User: How does this starting nanobody sit on its target, a bacterial Replication initiator A N-terminal domain-containing protein?

Target: MTDYMTTTTELPPYFFFPWFLLDMGLTLTAKLAYALLLDRARLSQLNGWTDEAGRVYIIFPIEKIAEMLGKSMTTAKNVLAELEAAGLIERKRQQFSKPNHIYVKLPDGQKFSRP

Nanobody: QVQLVESGGALVQPGGSLRLSCAASGFISEYSISRWYRQAPGKEREWVAYINSDIGYISYEDSVKGRFTISRDDARNTVYLQMNSLKPEDTAVYYCAKSGLDEFYNFRESWGQGTQVTVSS

Predicted complex (target, then binder):
């Protein structure tokens, strides 16, 4: 069941899709994946999940990323590679069958708009 | 769901020592961070110590550096705060908090009920 947005409507949960993504030469799936990873990084930031240099990181298995995108494991791997090649993420491999740490990176100008 | 219970708070004289414990039970996340906070009467809750067991990183608020030590015992699922050279300014209710990932990799934050530390002659 749906209803009209009114002056009193509270918006449902949402995440930011940064404007700079629209101008990037990325697939639509990679743009969506980046925005979802950025939102996950925001949660890591709020929860204090940082390395010793103060960089925020996320723990999110590729299987969960594929599930979130509604895509295959192969597509999720390709999307992460696409984002890493564009310099928008960095992945650090962990030992003992643990998920990678993912660092989300932003273009330099984003510091001026960060609250 | 993780449940946290602090213990070890007491009345001590200035210069004394205490060890606080934060025992975790229930679902124990493989990936977690733990923090100690304190809240003195009429003041806002402030951060004291942080341990990120995932990467082996520990950090302290400036006023407690060199006096307080955070540590953990994985076998007992317990995080400790060793407090040495206690001052009246350390008087507060001490809380532990744990942020972990559940089986679906969603963040779960838990807080203990607090343990009272009083430093007074």
């Amino acid at each position: 069941m749906t209803d009209y947005m009114t002056t009193t409507t509270e918006l449902p949960p949402y995440f930011f899709f940064p404007w700079f993504l629209l101008d990037m030469g990325l697939t639509l799936t990679a743009k969506l994946a980046y925005a979802l990873l950025l939102d996950r990084a925001r949660l890591s930031q709020l929860n204090g999940w940082t390395d010793e240099a103060g960089r925020v990181y996320i723990i999110f298995p590729i299987e969960k990323i594929a599930e979130m995108l509604g895509k295959s494991m192969t597509t999720a791997k390709n999307v992460l590679a696409e984002l890493e090649a564009a310099g928008l993420i960095e992945r650090k491999r962990q030992q003992f069958s643990k998920p990678n740490h993912i660092y989300v990176k932003l273009p330099d100008g984003q510091k001026f708009s960060r609250p | 769901q993780v449940q946290l219970v602090e213990s070890g708070g007491a009345l001590v004289q200035p210069g004394g020592s205490l060890r606080l414990s934060c025992a975790a039970s229930g679902f124990i996340s493989e990936y977690s961070i733990s923090r100690w906070y304190r809240q003195a009467p009429g003041k806002e809750r402030e951060w004291v110590a942080y341990i990120n067991s995932d990467i082996g990183y520990i950090s302290y608020e400036d006023s407690v550096k060199g006096r307080f030590t955070i540590s953990r015992d994985d076998a007992r699922n317990t995080v400790y705060l060793q407090m040495n050279s206690l001052k009246p300014e350390d008087t507060a209710v001490y809380y532990c908090a744990k942020s972990g990932l559940d089986e679906f990799y969603n963040f779960r934050e838990s807080w203990g009920q607090g343990t009272q530390v009083t430093v007074s002659s």

Expert: All structures and binding outcomes here come from computation, not measurement. Numbering is sequential along each chain.

The binder's Tyr31 and Ile33 in CDR1, with Leu101 and Phe107 in CDR3, pack around target Trp49. Binder Ser99 hydrogen-bonds to target Asn47 and Trp49, while binder Tyr105 lies against target Ile59, Phe60 and Pro61. CDR2 follows the target loop from Gly48 to Glu52. This design is the first reference, kept until a variant outranks it.

User: The first trial changes binder asparagine 52 to leucine and leucine 101 to valine. What happens?

Expert: It ranks far lower, with no reliable pose. Leucine cannot make Asn52's side-chain hydrogen bonds to the target's Tyr57 and Thr50 backbone, and valine may fall short of target Trp49 and Ile59. Either could be responsible.

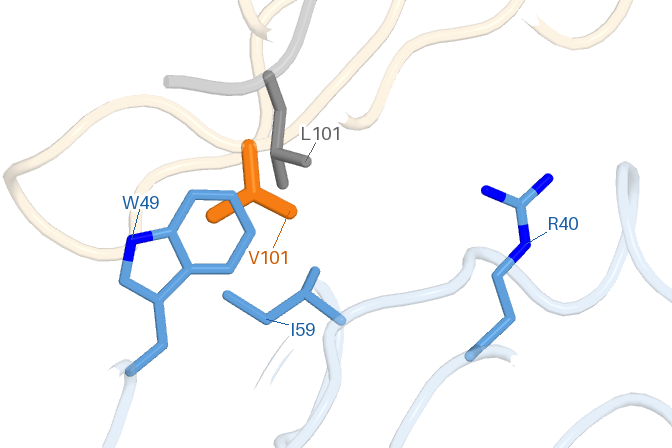
Leucine 101 to valine, old side chain gray and new orange, with target Arg40, Trp49 and Ile59 in blue. The close-ups each come from a single predicted structure, whose polar contacts are dashed; the text follows the consensus of the predictions, so the two can differ.

User: What about glutamate 30 to tyrosine, arginine 35 to serine and asparagine 106 to glutamine?

Expert: Predicted binding is greatly reduced, and placement is uncertain. Binder Glu30 and Asn106 only graze the target, so the likeliest cost is Arg35's hydrogen bond to the target's Asn47 backbone, though that change is not isolated.

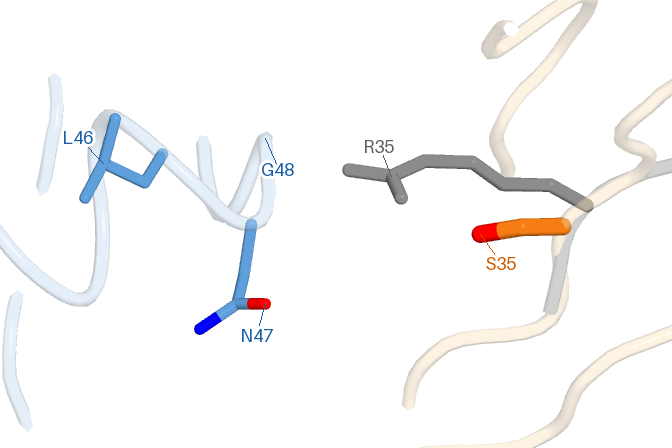
Arginine 35 to serine, near target Leu46, Asn47 and Gly48.

User: And tyrosine 105 to tryptophan?

Expert: This is predicted to be neutral. Tryptophan keeps the backbone hydrogen bond to target Arg40 and the existing packing. Its larger ring also reaches target Lys64 and Pro99, without evident gain, so tyrosine stays.

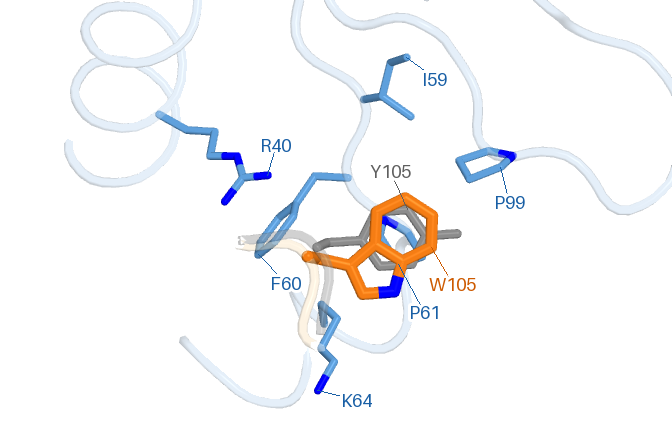
Tyrosine 105 to tryptophan, with target Ile59, Phe60, Pro61, Lys64 and Pro99.

User: Serine 32 to threonine, isoleucine 55 to valine and leucine 101 to valine?

Expert: The variant underperforms badly in silico and finds no clear pose. In the reference, Ser32 brushes target Trp49, Ile55 meets target Asp51, and Leu101 covers target Trp49 and Ile59. Even conservative substitutions may loosen that fit.

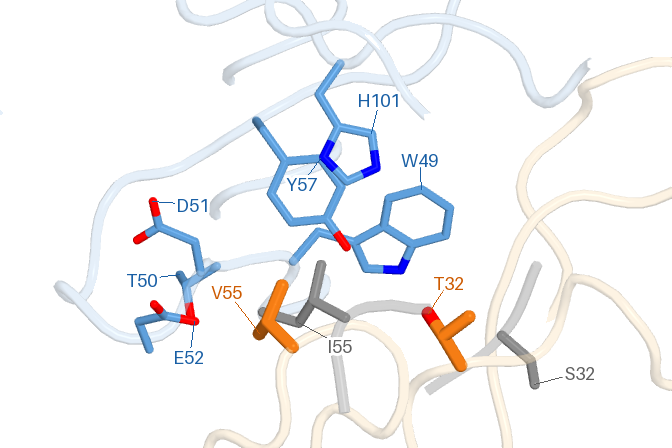
Isoleucine 55 to valine and serine 32 to threonine, near target Trp49 and Asp51.

User: Tyrosine 50 to leucine, leucine 101 to arginine and asparagine 106 to serine?

Expert: Together these are predicted to be strongly deleterious, with no dependable pose. The hydroxyl that bonds to the target's Gly48 backbone is gone, and arginine brings charge to hydrophobic target Trp49 and Ile59. That charge is a plausible cause, but it is not tested alone.

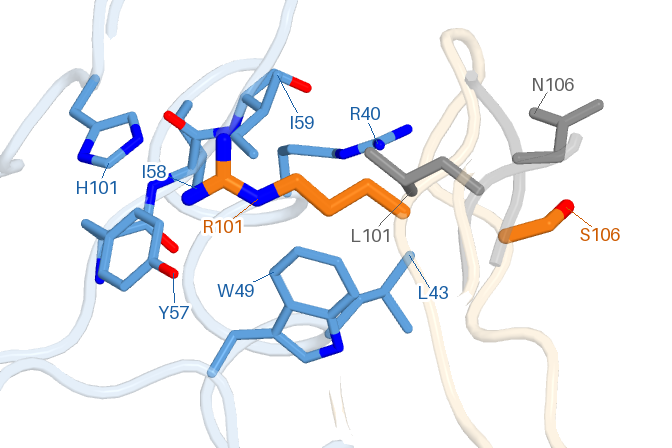
Leucine 101 to arginine and asparagine 106 to serine, overlaid on the reference pose near target Arg40, Trp49 and Ile59.

User: How does isoleucine 55 to threonine fare?

Expert: Predicted binding is essentially unchanged, and the reference stays. This CDR2 residue trades packing against target Asp51 for target Tyr57, apparently an even exchange.

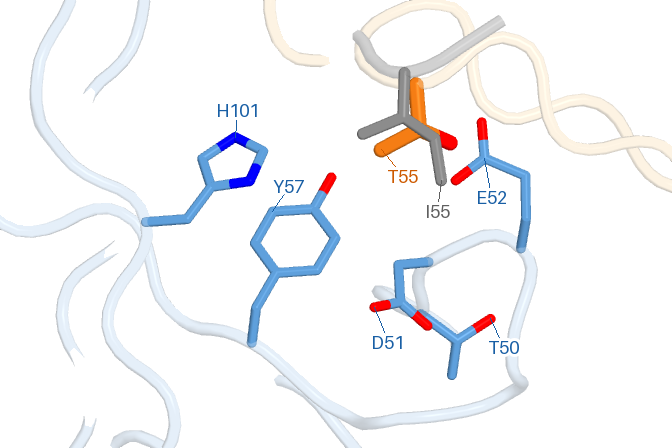
Isoleucine 55 to threonine, beside target Asp51 and Tyr57.

User: And serine 99 to asparagine?

Expert: It ranks higher and becomes the reference. Asparagine keeps the hydrogen bonds to target Asn47 and Trp49 and also packs against Asn47, suggesting that the longer polar side chain fills the space better. Elsewhere, binder Glu30 gains a salt bridge with target Lys98.

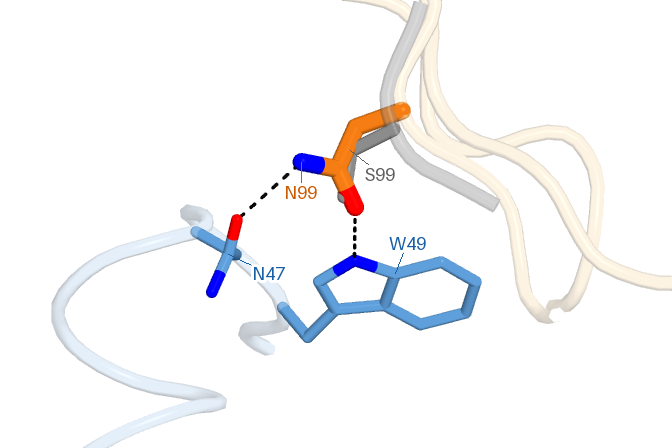
Serine 99 to asparagine, beside target Asn47 and Trp49.

User: What about asparagine 99 to valine?

Expert: The substitution is predicted to be neutral, so Asn99 stays. Valine gives up the hydrogen bonds but packs against target Asn47 and Trp49, which may compensate. Binder Ile55 loses a contact it makes with target Tyr57 in the current reference.

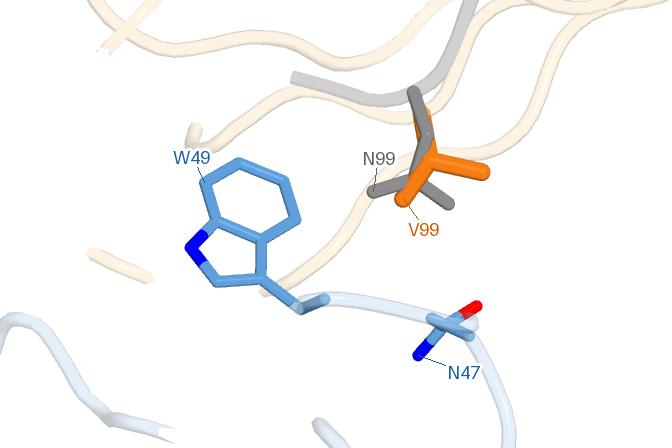
Asparagine 99 to valine, beside target Asn47 and Trp49.

User: Serine 32 to arginine, tyrosine 50 to phenylalanine and leucine 101 to valine?

Expert: Predicted binding is sharply reduced, leaving the pose unresolved. The substitutions add bulk near target Trp49, remove the hydroxyl that bonds to target Gly48, and shorten binder Leu101. Val101 recurs in low-ranking variants, but never alone.

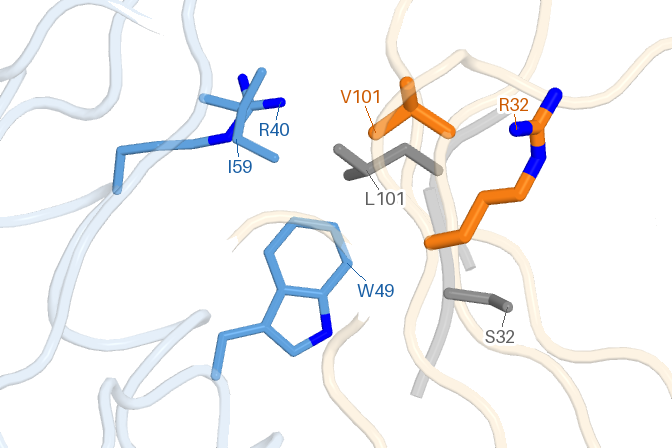
Leucine 101 to valine and serine 32 to arginine, near target Trp49 and Ile59.

User: Serine 32 to asparagine with asparagine 99 to glycine?

Expert: The pair ranks far lower and has no convincing placement. Glycine has no side chain to hold target Asn47 and Trp49 and may make CDR3 floppier, although binder Asn32 could also contribute.

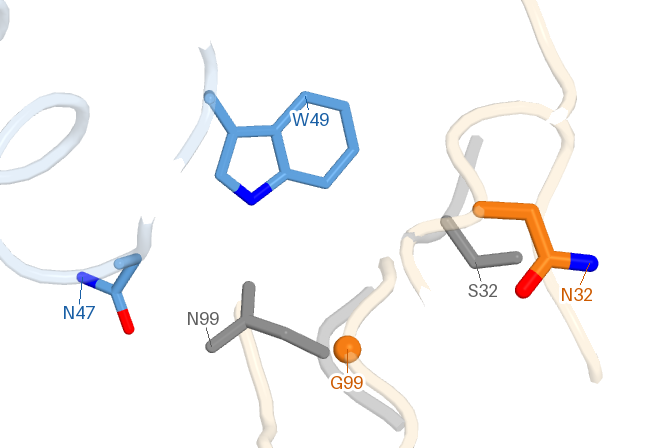
Asparagine 99 to glycine and serine 32 to asparagine, overlaid on the reference pose by target Asn47 and Trp49.

User: Tyrosine 105 to tryptophan with phenylalanine 107 to glutamate?

Expert: This is predicted to be highly deleterious, with no trustworthy pose. Trp105 alone is neutral in the starting design, so suspicion falls on Glu107. A carboxylate seems a poor replacement for a ring nestled among target Arg40, Leu43, Ser44, Asn47 and Trp49.

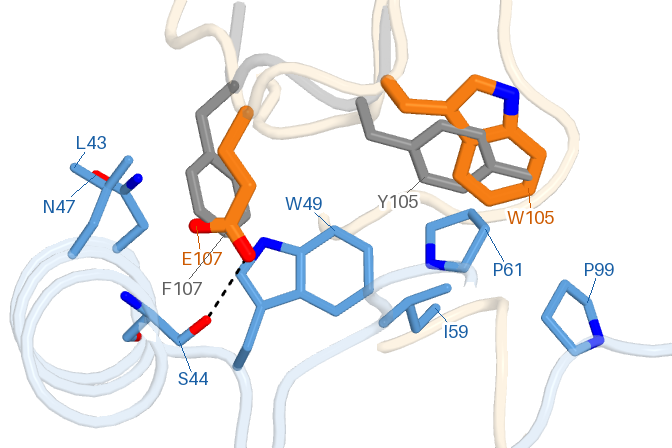
Tyrosine 105 to tryptophan and phenylalanine 107 to glutamate, near target Leu43, Trp49 and Pro61.

User: What does asparagine 99 to histidine do?

Expert: It underperforms the reference in silico. Histidine only skims target Asn47 and Trp49, losing the hydrogen bonds without valine's packing, perhaps because its ring fits poorly. Binder Ile55 also stops packing against target Tyr57.

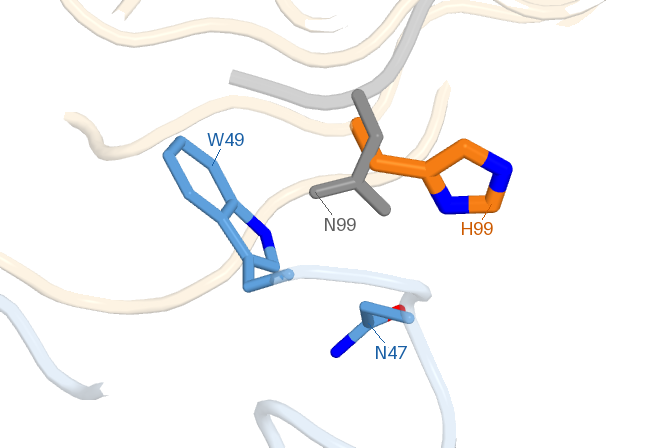
Asparagine 99 to histidine, beside target Asn47 and Trp49.

User: Isoleucine 33 to tryptophan with isoleucine 55 to glutamine?

Expert: Predicted binding is heavily reduced, and no pose is dependable. Binder Ile33 fits against target Gly48 and Trp49, where tryptophan may be too bulky. Glutamine could also disturb the packing against target Asp51 and Tyr57, and the two effects cannot be separated.

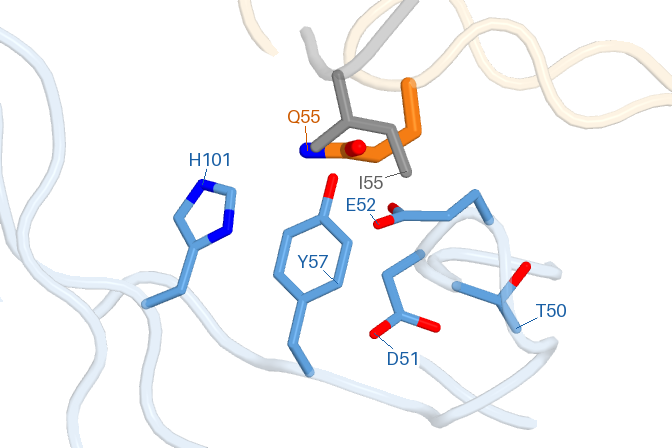
Isoleucine 55 to glutamine, near target Thr50, Asp51 and Tyr57.

User: And serine 32 to aspartate?

Expert: It is predicted to be deleterious. Both side chains make only glancing contact with target Trp49, so the contacts do not explain the drop.

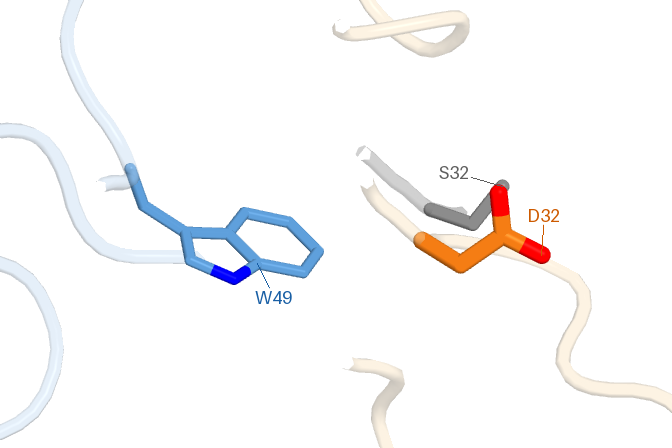
Serine 32 to aspartate, near target Trp49.

User: Asparagine 52 to valine?

Expert: It ranks far lower, and no reliable pose emerges. Valine cannot reproduce the amide's hydrogen bonds to the target's Thr50 backbone and Tyr57. As a lone substitution, it suggests that this polar residue anchors CDR2.

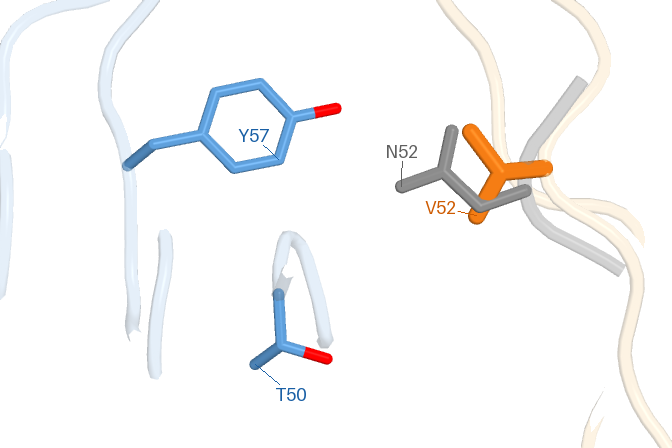
Asparagine 52 to valine, overlaid on the reference pose beside target Thr50 and Tyr57.

User: Binder isoleucine 55 to threonine, tyrosine 57 to arginine and phenylalanine 104 to aspartate?

Expert: This variant outperforms the reference in silico and replaces it. Binder Thr55 keeps its packing and adds a hydrogen bond to the target's Thr50 backbone. Binder Arg57 also bonds to Thr50 and lies along the target's acidic Asp51 and Glu52, where tyrosine meets only Glu52. Asp104 forms a salt bridge with target Lys64, which phenylalanine hardly reaches.

Elsewhere, binder Tyr50 gains a bond to target Thr50 and binder Asp54 settles against target Tyr57, while Glu30 loses its salt bridge. Better polar and charge matching probably helps, but no single substitution can take the credit.

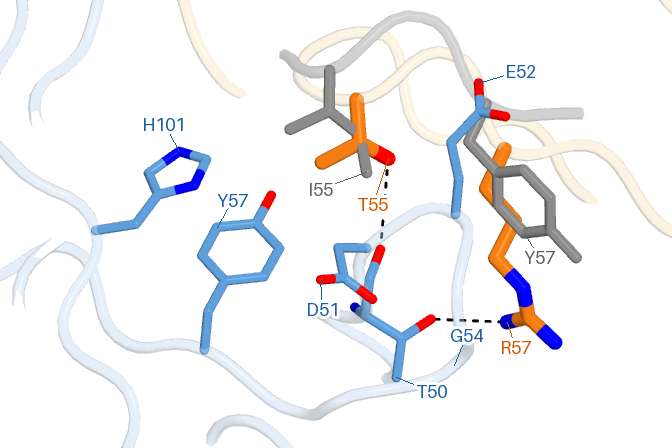
Binder isoleucine 55 to threonine and tyrosine 57 to arginine, along target Thr50, Asp51 and Glu52.

User: Threonine 55 to histidine with tyrosine 105 to valine?

Expert: The pair is predicted to be strongly deleterious, and its placement is unclear. Histidine removes the hydroxyl beside target Thr50, and valine is probably too small to span target Ile59, Phe60 and Pro61. Either or both may matter.

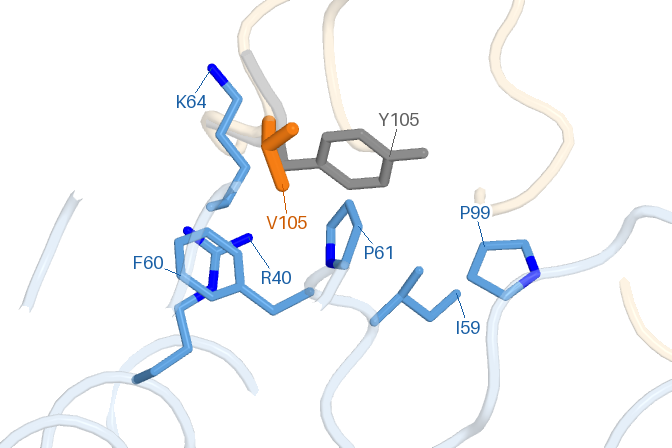
Tyrosine 105 to valine, overlaid on the reference pose near target Ile59, Phe60 and Pro61.

User: Serine 32 to lysine, tyrosine 50 to alanine and leucine 101 to phenylalanine?

Expert: It underperforms severely in silico, without a settled pose. Alanine cannot make Tyr50's bonds to target Gly48 and Thr50, while lysine and phenylalanine both add bulk near target Trp49. Crowding there is one possible cause.

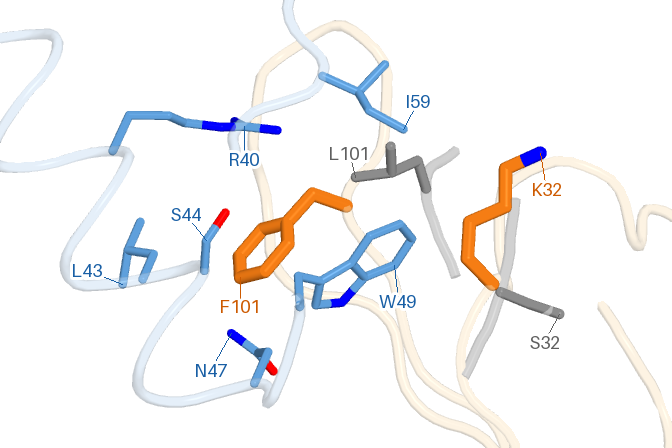
Leucine 101 to phenylalanine and serine 32 to lysine, overlaid on the reference pose near target Trp49 and Ile59.

User: What about tyrosine 50 to asparagine with glycine 100 to methionine?

Expert: Predicted binding is improved, making this the reference. Asn50 makes no lasting target contact, so tyrosine's hydrogen bonds appear dispensable, and Met100, like glycine, only brushes target Trp49.

Binder Asp54 trades its hydrogen bond to target Tyr57 for a salt bridge with target Lys98. Binder Tyr105 takes over from Tyr31 against target Pro99, and Asn52 loses its bond to the target's Thr50 backbone. The interface may resettle, but the substituted residues' own contacts do not explain the gain.

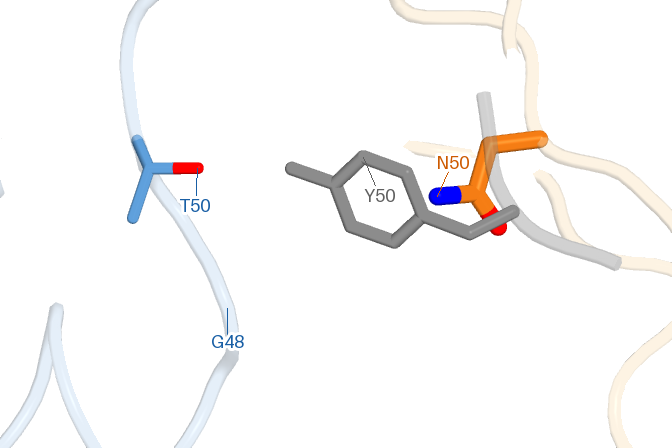
Tyrosine 50 to asparagine, near target Gly48 and Thr50.

User: Which design ranks highest overall?

Expert: The current reference, far above the start: QVQLVESGGALVQPGGSLRLSCAASGFISEYSISRWYRQAPGKEREWVANINSDTGRISYEDSVKGRFTISRDDARNTVYLQMNSLKPEDTAVYYCAKNMLDEDYNFRESWGQGTQVTVSS

It carries serine 99 to asparagine, isoleucine 55 to threonine, tyrosine 57 to arginine, phenylalanine 104 to aspartate, tyrosine 50 to asparagine and glycine 100 to methionine. Its interface is predicted with confidence.

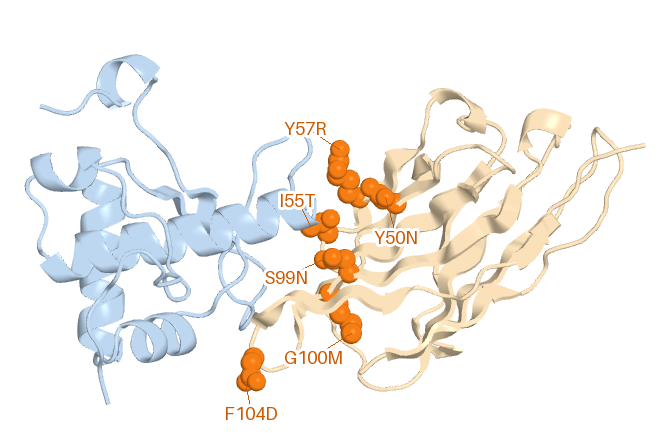
The whole final complex, target pale blue and binder pale orange, with side chains that differ from the start as orange spheres.

User: What does this target want from a binder?

Expert: The predictions favor a snug hydrophobic collar around target Trp49, made of binder Tyr31, Ile33, Leu101 and Phe107, and a large aromatic at 105 over target Ile59, Phe60 and Pro61. Position 99 suits a compact side chain such as asparagine or valine. Binder Asn52 and Arg35 supply hydrogen bonds to the target's Tyr57 and Asn47 backbone, respectively. The best design also matches charges, with binder Asp54 at target Lys98, Asp104 at target Lys64 and Arg57 beside target Glu52.

The predictions disfavor valine at binder position 52, histidine at 99 and aspartate at 32. Less certainly, because the evidence comes from combined substitutions, they argue against replacing Leu101 or Arg35, enlarging Ile33, shrinking Tyr105 or putting an acid at 107.